Side-chain swaps in a minibinder against an Alcaligenes FecR domain

The target is a FecR protein domain-containing protein from Alcaligenes.

Target sequence: MLGAGGAYLAQQDTVSHALSYATAFGEQRTVSLPDGSEVHMNVSTELVLHYQAHRRQLTLLKGEATFAVRTDKNRPFIVDAGQVQVEVTGTVFNVRRHAQGNVDVAVTEGSVNVSSGPWWNRKQASLTPGMLAQGSEEQAWSVQQTDVAARTAWRQGKVVFRDQTLDEVVQEMNRYLPEPIELMDEKLKRLRMAGVFNIEDAQGFLLALQEQLPVTVVSRSDGRVGVDVER

Starting minibinder: DEEVERLRREALEFFNENRGEGDPLFPLRWTSPSGRSSYLIVRVLSDPDDEDMRRFVRAMEERHEALQRRRRRR

Predicted complex (target, then binder):
């Protein structure tokens, strides 16, 4: 007899409407989700929740977040990041969606499954703590060990660089700068950097370049800041 | 100064141990108004056949030496 019970079950399949969370430039935010999970959102990040009866689904529209997921093996936790899907049942992991569509997934605790591509040719990887998966729509997953604490140091207001080109450093710094930096000379691309940067003083980076390296800083009409070699 | 030296040692450990032994290294550091320090080490990729690059390295050395003189006078 499913008369009134049938209507009850149909109503129980109703999904709560989308909840959205966003962070502005310069803003980091910690959010408690309806299931008790926590999300730590870096700057310029947008999340939309589509929780369902049988799954906890989110879309990372842009940016970066660390997820501390409450264990629920009956309702997998799924993060869609463009062409990439990250599935867990109870983990701590970081997802970063780059502007160009690349996705980084790094695992602190538990196990993570990442996948991308069409159903007839899914590209998949399984991750355990200390692993990083990098992928996109066009590339197979690259999986490696990494210093996950360094990759998530932004939660402590820091960015760690490990022998990266100045171009890569500037691209990362530009996440925290109101006026993005552009390198104007190829010699500057021959510089590599390592160390620790404090996010709160991103403008200090530009001033340090001007003072401590033989470079000139030029304000551009498009709102960018050019860095060129001193003549 | 103790914090700066610690940060310098940390930054050196971030480089690959097999990085070019002949590559010049330069500090890049600054301190926020709240007193927190940022410290990067700049490594210049060696190219013995590139005259422009050698001139650039020399300019970096000169700037570094000038900064060291100013900081000692403070």
């Amino acid at each position: 007899m499913l008369g009134a019970g049938g209507a009850y079950l149909a109503q129980q399949d109703t999904v709560s409407h989308a909840l959205s969370y966003a962070t502005a430039f310069g803003e980091q935010r910690t959010v408690s989700l309806p299931d008790g999970s926590e999300v730590h959102m870096n700057v310029s990040t947008e999340l939309v929740l589509h929780y369902q009866a049988h799954r906890r689904q989110l879309t990372l529209l842009k940016g970066e977040a660390t997820f501390a997921v409450r264990t629920d093996k009956n309702r997998p936790f799924i993060v869609d990041a463009g062409q990439v899907q990250v599935e867990v049942t109870g983990t701590v992991f970081n997802v970063r969606r780059h502007a160009q569509g690349n996705v980084d997934v790094a695992v602190t605790e538990g196990s993570v499954n990442v996948s991308s591509g069409p159903w007839w040719n899914r590209k998949q990887a399984s991750l355990t703590p200390g692993m990083l998966a990098q992928g996109s729509e066009e590339q197979a997953w690259s999986v490696q060990q990494t210093d996950v604490a360094a990759r998530t140091a932004w939660r402590q207001g820091k960015v760690v660089f490990r022998d990266q080109t100045l171009d890569e450093v500037v691209q990362e710094m530009n996440r925290y700068l109101p006026e993005p930096i552009e390198l104007m000379d190829e010699k500057l691309k021959r510089l590599r950097m390592a160390g620790v940067f404090n996010i709160e003083d991103a403008q200090g980076f530009l001033l340090a370049l001007q003072e401590q390296l033989p470079v000139t800083v030029v304000s551009r009409s498009d709102g960018r800041v050019g860095v060129d070699v001193e003549r | 100064d103790e914090e700066v030296e610690r940060l310098r040692r940390e930054a050196l450990e971030f480089f690959n141990e097999n990085r070019g032994e002949g590559d010049p290294l330069f500090p890049l550091r600054w301190t926020s108004p709240s007193g927190r320090s940022s410290y990067l080490i700049v490594r210049v990729l060696s190219d013995p056949d590139d005259e422009d690059m050698r001139r650039f390295v020399r300019a970096m050395e000169e700037r570094h030496e000038a900064l060291q003189r100013r900081r000692r006078r403070r």

Nothing here is measured in a lab: the structures are computed, and every outcome is a prediction drawn from them.

1. We begin with p.Tyr39Thr/p.Leu40His in the binder's second strand, and predicted affinity decreases sharply. Tyr39 makes a backbone hydrogen bond with the target's Val196, whereas threonine holds no lasting contact. Histidine replaces leucine's packing on target Val196 and Phe205 with packing on Met193 and Phe197. Weaker strand pairing and a polar ring among greasy side chains could both contribute. The starting design remains the template, our best so far.

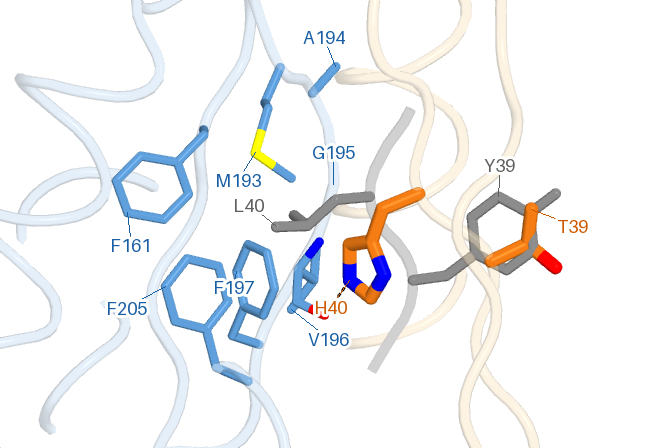
The p.Tyr39Thr/p.Leu40His swaps near target Met193 to Phe197 and Phe205, with old side chains gray, new ones orange and target residues blue. Each close-up shows one of several predicted models, with close polar atoms joined by dashes; the text goes by what most predictions agree on, which may be fewer bonds.

2. Next comes p.Ala11Leu/p.Ser32Thr/p.Arg43Tyr, a large predicted loss. Leu11, in the first helix, reaches the target's Arg162 and Ala194, but Thr32 gives up serine's hydrogen bonds to target Glu200 and Asp201. Tyr43 loses both a salt bridge to target Asp163 and the backbone bond to Arg192. The lost polar links may outweigh the added packing.

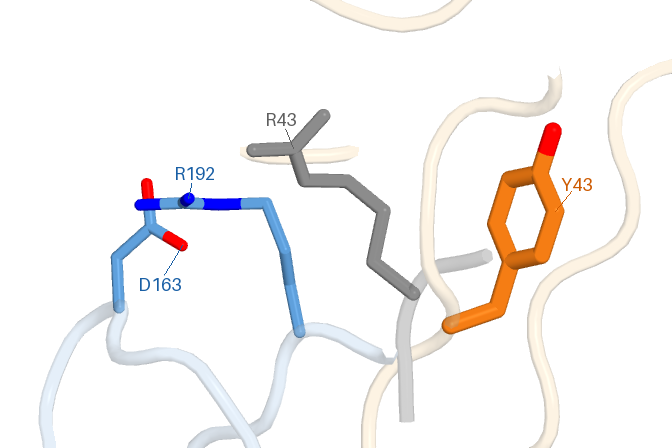
The p.Arg43Tyr swap beside target Asp163 and Arg192.

3. With p.Ser37Pro/p.Tyr39Phe, predicted affinity increases. Pro37 retains serine's backbone bond to the target's Asn198. Phe39 keeps the pairing with target Val196 and now also packs on Gly195 and Val196. Plausibly, a ring without a hydroxyl suits this nonpolar patch while proline stiffens the strand's entrance, though we cannot divide the credit. This becomes the template.

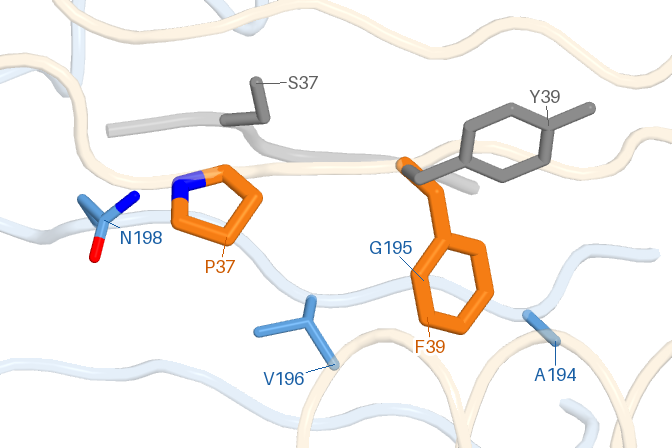
The p.Ser37Pro/p.Tyr39Phe swaps with target Ala194, Gly195, Val196 and Asn198.

4. The combination p.Pro27Lys/p.Ile41Leu/p.Arg63Pro is predicted to be harmful. Leu41 preserves the backbone bond to the target's Ala194, while Lys27 loses the one to Gln212. In the second helix, Arg63 bonds to the backbone of target Gln210 and Leu213 and forms a salt bridge with Glu230. Proline does none of this and may also distort the helix.

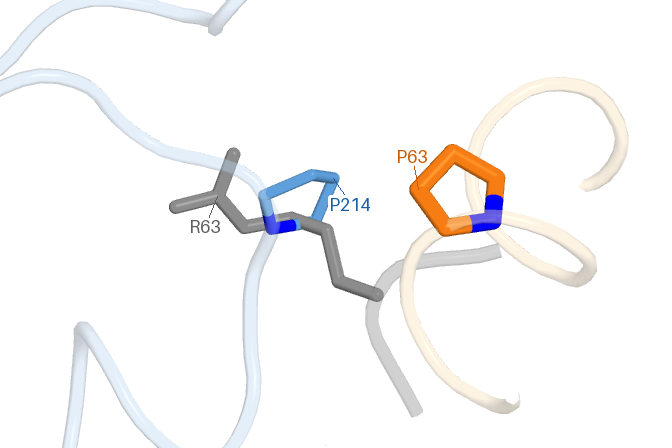
The p.Arg63Pro swap near target Pro214, with the old binder overlaid on the new pose.

5. Now take p.Phe15Met/p.Arg43Met/p.Met60Thr, which is predicted to be harmless, though no improvement. Met15 covers the same target residues as phenylalanine and adds Arg192. Met43 keeps its backbone bond and packing with that arginine while removing a neighboring positive charge. The shorter Thr60 only grazes target Leu213 and Pro214, so gains and losses may cancel. We keep the template.

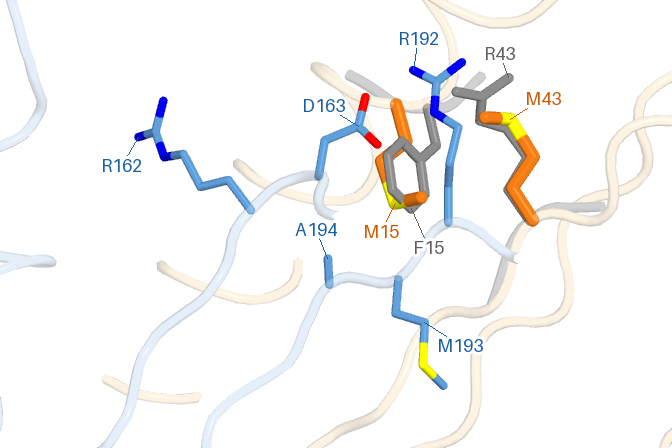
The p.Phe15Met/p.Arg43Met swaps among target Arg162, Asp163, Arg192, Met193 and Ala194.

6. For p.Arg36Gly/p.Val44Leu, the result is a predicted loss. Leu44 rests on the target's Leu191 just as valine does. Glycine, however, surrenders Arg36's salt bridge to target Glu200 and its hydrogen bonds to Gln156 and Asn198, which makes it the likelier cause.

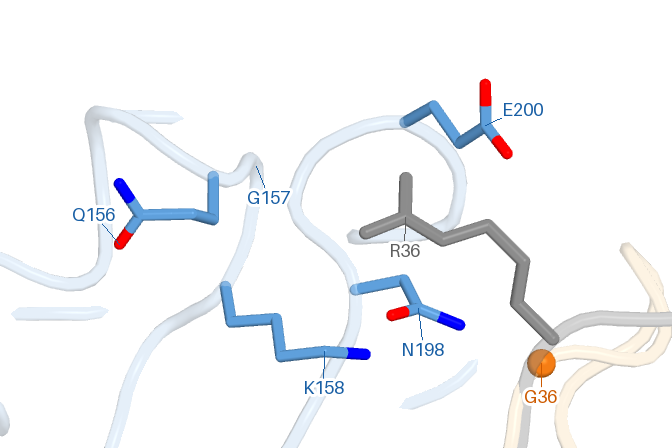
The p.Arg36Gly swap with target Gln156, Lys158, Asn198 and Glu200.

7. Predicted affinity decreases steeply with p.Val4His/p.Arg63Phe/p.Arg70Ser. His4 largely lets go of the target's Lys158 and Val196. Phe63 lies along target Glu211 to Pro214 but cannot reproduce arginine's hydrogen bonds or its bridge to Glu230, and Ser70 drops the bridge to Glu211. This acidic edge seems to want charged partners.

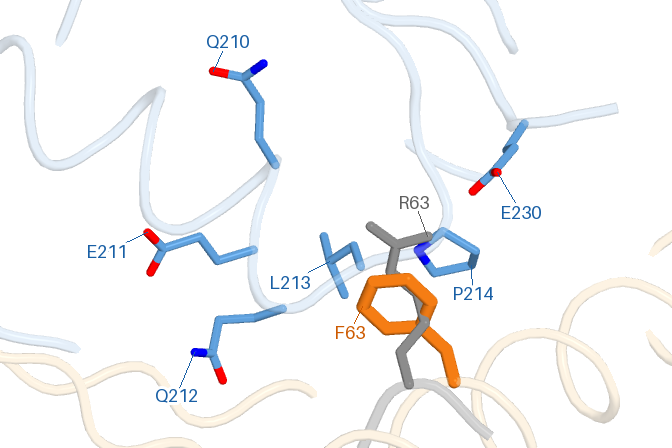
The p.Arg63Phe swap alongside target Gln210 to Pro214 and Glu230.

8. The pair p.Ser38Phe/p.Leu45Phe is predicted to be harmful. Phe45 finds packing on the target's Arg192, where leucine has no stable contact. Phe38 trades a hydrogen bond to target Asn198 for packing on Phe197, and the binder's Trp30 loses touch with that same ring. Perhaps the two bulky side chains compete for space.

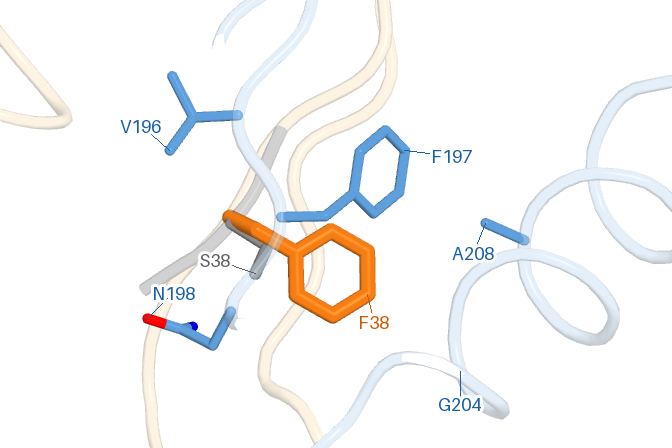
The p.Ser38Phe swap near target Val196, Phe197, Asn198, Gly204 and Ala208.

9. With p.Leu7Phe/p.Val42Lys we get a predicted loss. Phe7 extends leucine's contact with the target's Val196 to Val160 and Arg162. Lys42 leaves target Leu191, lies against Met193 and Leu213, and hydrogen-bonds to Gln212. Placing a charge in such oily surroundings may cost more than that bond repays.

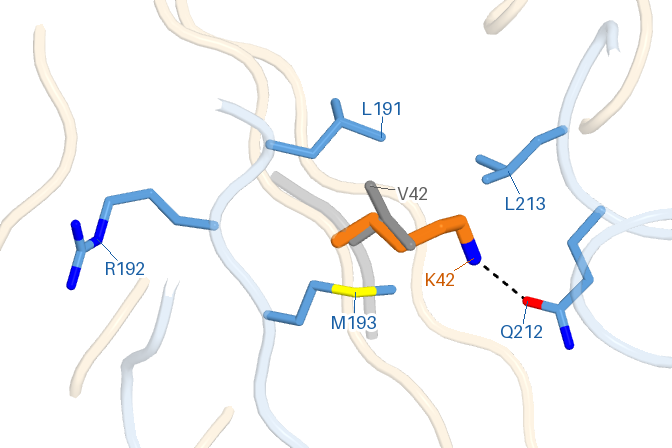
The p.Val42Lys swap with target Leu191, Met193, Gln212 and Leu213.

10. We turn to p.Ala11Trp/p.Ser38Tyr, and predicted affinity decreases greatly. Trp11 spreads over the target's Val160 to Arg162 and Ala194. Tyr38 keeps serine's bond to target Asn198 and adds contacts with Phe197 and Asp201. Those additions do not explain the result, but the binder's Val4 and Leu7 both come off target Val196, suggesting that the extra bulk displaces the first helix.

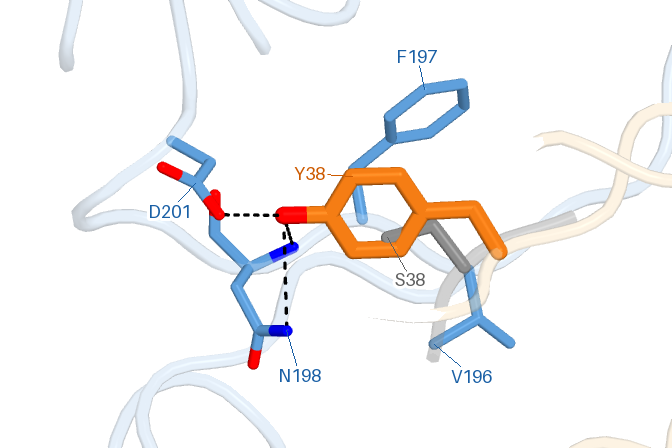
The p.Ser38Tyr swap beside target Val196, Phe197, Asn198 and Asp201.

11. The round with p.Arg36Tyr/p.Leu45Ile/p.Phe56Pro gives a predicted loss. Tyr36 reduces the salt bridge with the target's Glu200 to a hydrogen bond, and Ile45 picks up target Arg192. Phe56, in the second helix, sits among target Lys187, Leu188, Leu191, Pro214 and Val229. Proline scarcely reaches this pocket and is a poor helix residue, so it probably contributes.

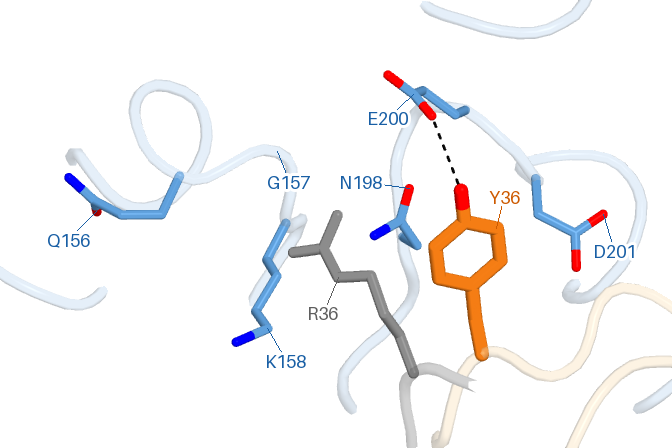
The p.Arg36Tyr swap near target Gln156, Lys158, Asn198, Glu200 and Asp201.

12. Next, p.Leu28Ser/p.Trp30Arg/p.Phe39Leu is predicted to be very harmful. In the first strand, Ser28 retains only the target's Gln212 among leucine's partners. Arg30 gains a salt bridge to target Asp201 but abandons tryptophan's packing on Phe197 and Ala208. Leu39 keeps its backbone pairing without the ring's packing. One salt bridge apparently cannot replace so much nonpolar contact.

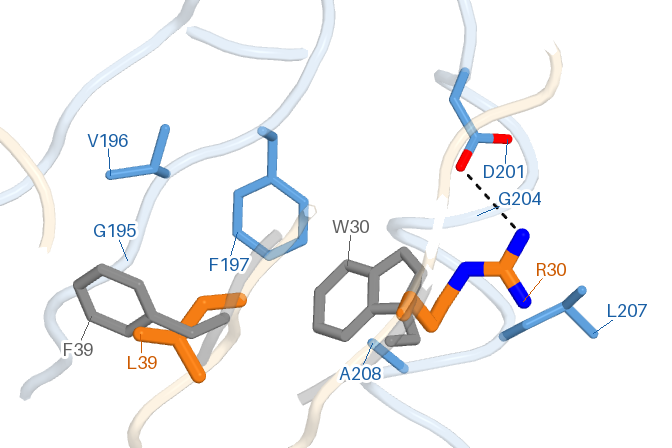
The p.Trp30Arg/p.Phe39Leu swaps with target Gly195 to Phe197, Asp201, Gly204 and Ala208.

13. Under p.Glu10Met/p.Phe39Leu, predicted affinity decreases. Met10 exchanges a salt bridge with the target's Arg162 for packing on Val196. Leu39 again pairs with the target backbone but no longer packs on Gly195 and Val196. That fits a preference for a ring here, although the lost bridge could matter too.

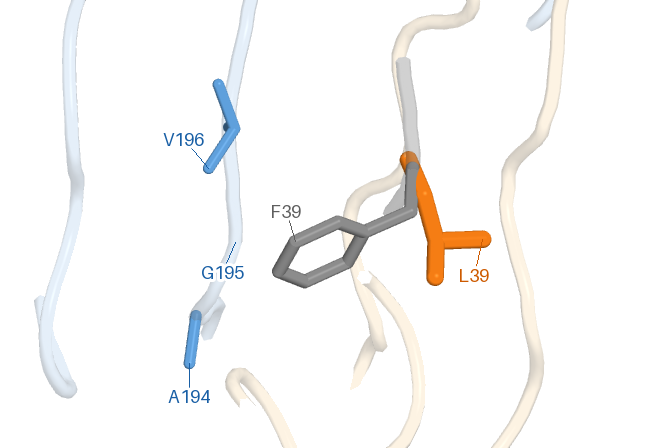
The p.Phe39Leu swap over target Ala194, Gly195 and Val196.

14. The set p.Phe14Asp/p.Phe15Met/p.Leu67Gln leaves predicted affinity about the same. Asp14 replaces packing on the target's Asp163 with a salt bridge to Arg162, and Met15 again stands in for phenylalanine. Gln67 turns packing on target Glu211 into hydrogen bonds with its backbone and with Gln212. Polar replacements seem tolerable at these two edges, but the template stays.

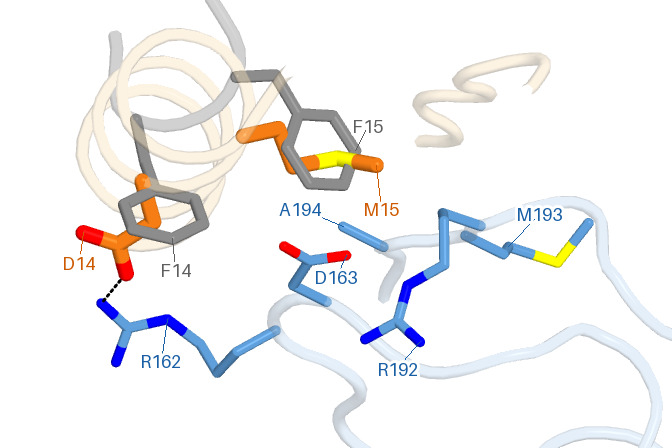
The p.Phe14Asp/p.Phe15Met swaps with target Arg162, Asp163 and Arg192 to Ala194.

15. A predicted loss follows p.Leu7Ala/p.Phe56Ala/p.Arg70Lys. Ala7 hardly reaches the target's Val196, and Ala56 all but empties the pocket between target Leu191 and Pro214. Lys70 keeps the charge yet fails to hold the bridge to target Glu211. Each swap removes contact, so any could contribute.

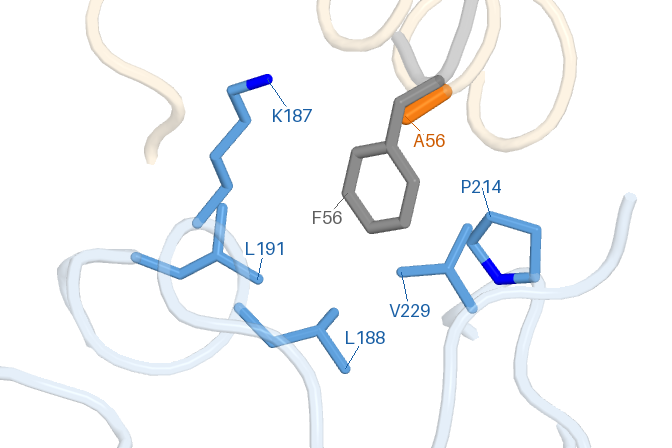
The p.Phe56Ala swap amid target Lys187, Leu188, Leu191, Pro214 and Val229.

16. Now p.Leu28Asn/p.Trp30Leu/p.Arg43Met is predicted to be helpful. Asn28 touches only the target's Gln212, and Leu30 keeps target Phe197 while releasing Gly204 and Ala208. Shrinking contacts are no obvious explanation for a gain. Still, unlike the arginine of round 12, Leu30 stays on Phe197, and the binder's loop at 32 to 34 makes new contacts with target Asp201 and Gly204. Met43 may relieve repulsion from target Arg192, though it brought no net gain with its partners in round 5. All three swaps enter the template.

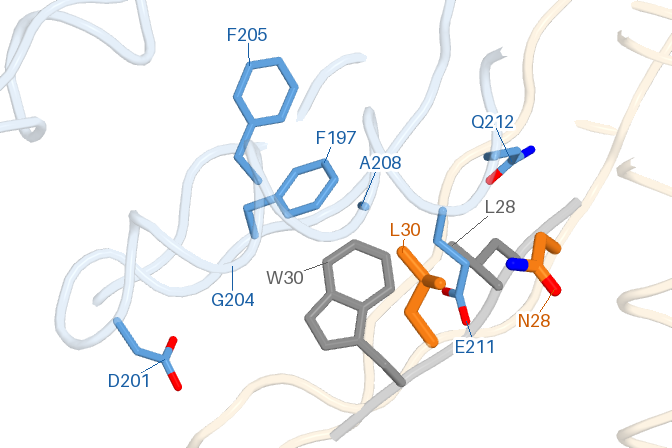
The p.Leu28Asn/p.Trp30Leu swaps near target Phe197, Gly204, Ala208, Glu211 and Gln212.

17. With p.Ile41Glu/p.Phe56Tyr, we see a large predicted loss. Glu41 preserves the backbone bond to the target's Ala194 but brings a charge next to that nonpolar stretch. Tyr56 hydrogen-bonds to the backbone of target Pro214 while losing Lys187 and Leu191. Either swap may put a polar group where a hydrophobic one fits better.

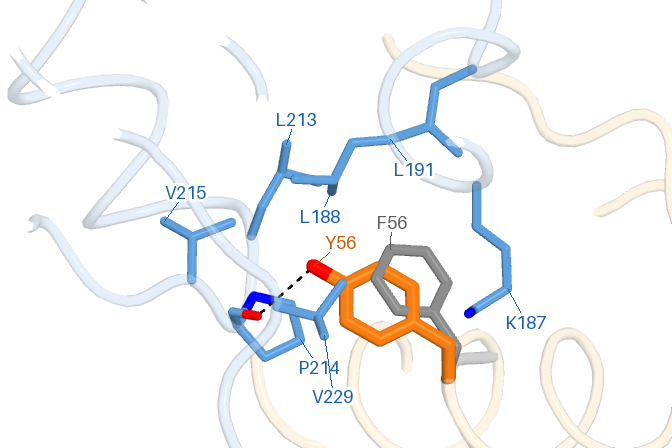
The p.Phe56Tyr swap with target Lys187, Leu188, Leu191, Pro214 and Val229.

The best design overall is the template from round 16, carrying p.Leu28Asn/p.Trp30Leu/p.Ser37Pro/p.Tyr39Phe/p.Arg43Met. Its modelled interface is confident, and its predicted affinity exceeds that of the start.

Final minibinder: DEEVERLRREALEFFNENRGEGDPLFPNRLTSPSGRPSFLIVMVLSDPDDEDMRRFVRAMEERHEALQRRRRRR

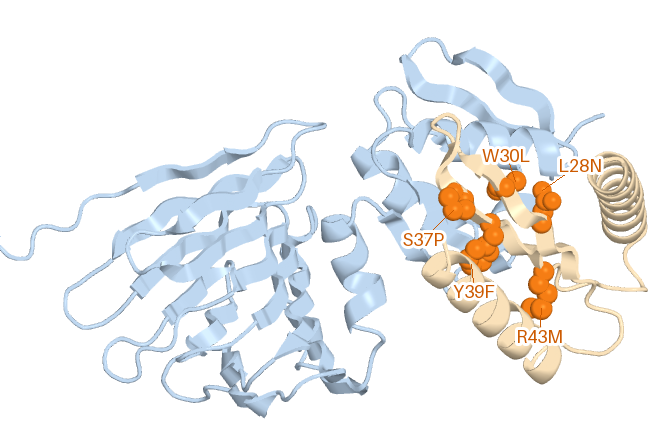
The whole final complex, with the target pale blue, the binder pale orange and side chains that differ from the start as orange spheres.

So what does this target want? Since swaps always came in groups, each preference is an inference. The predictions favor a binder strand whose positions 39, 41 and 43 pair with the backbone of the target's Val196, Ala194 and Arg192. Along it they favor phenylalanine at 39, aliphatic residues at 40 to 42, and tolerate or perhaps prefer methionine at 43. Away from that strand, they favor binder Phe56 in the pocket by target Leu191 and Pro214, leucine at 7 against target Val196, and a nonpolar residue at 30 against target Phe197, where leucine is enough.

Around this core, the predictions favor complementary charges: binder Arg36 with target Glu200, binder Arg63 with target Glu230, and binder Glu10 with target Arg162. Small hydrogen-bonding residues at binder 32 and 34 suit target Asp201, while binder 14, 15 and 67 appear more forgiving. The predictions disfavor bulk at binder 11 and 38, charges at 30, 41 and 42, proline in the second helix, and anything that weakens the strand pairing.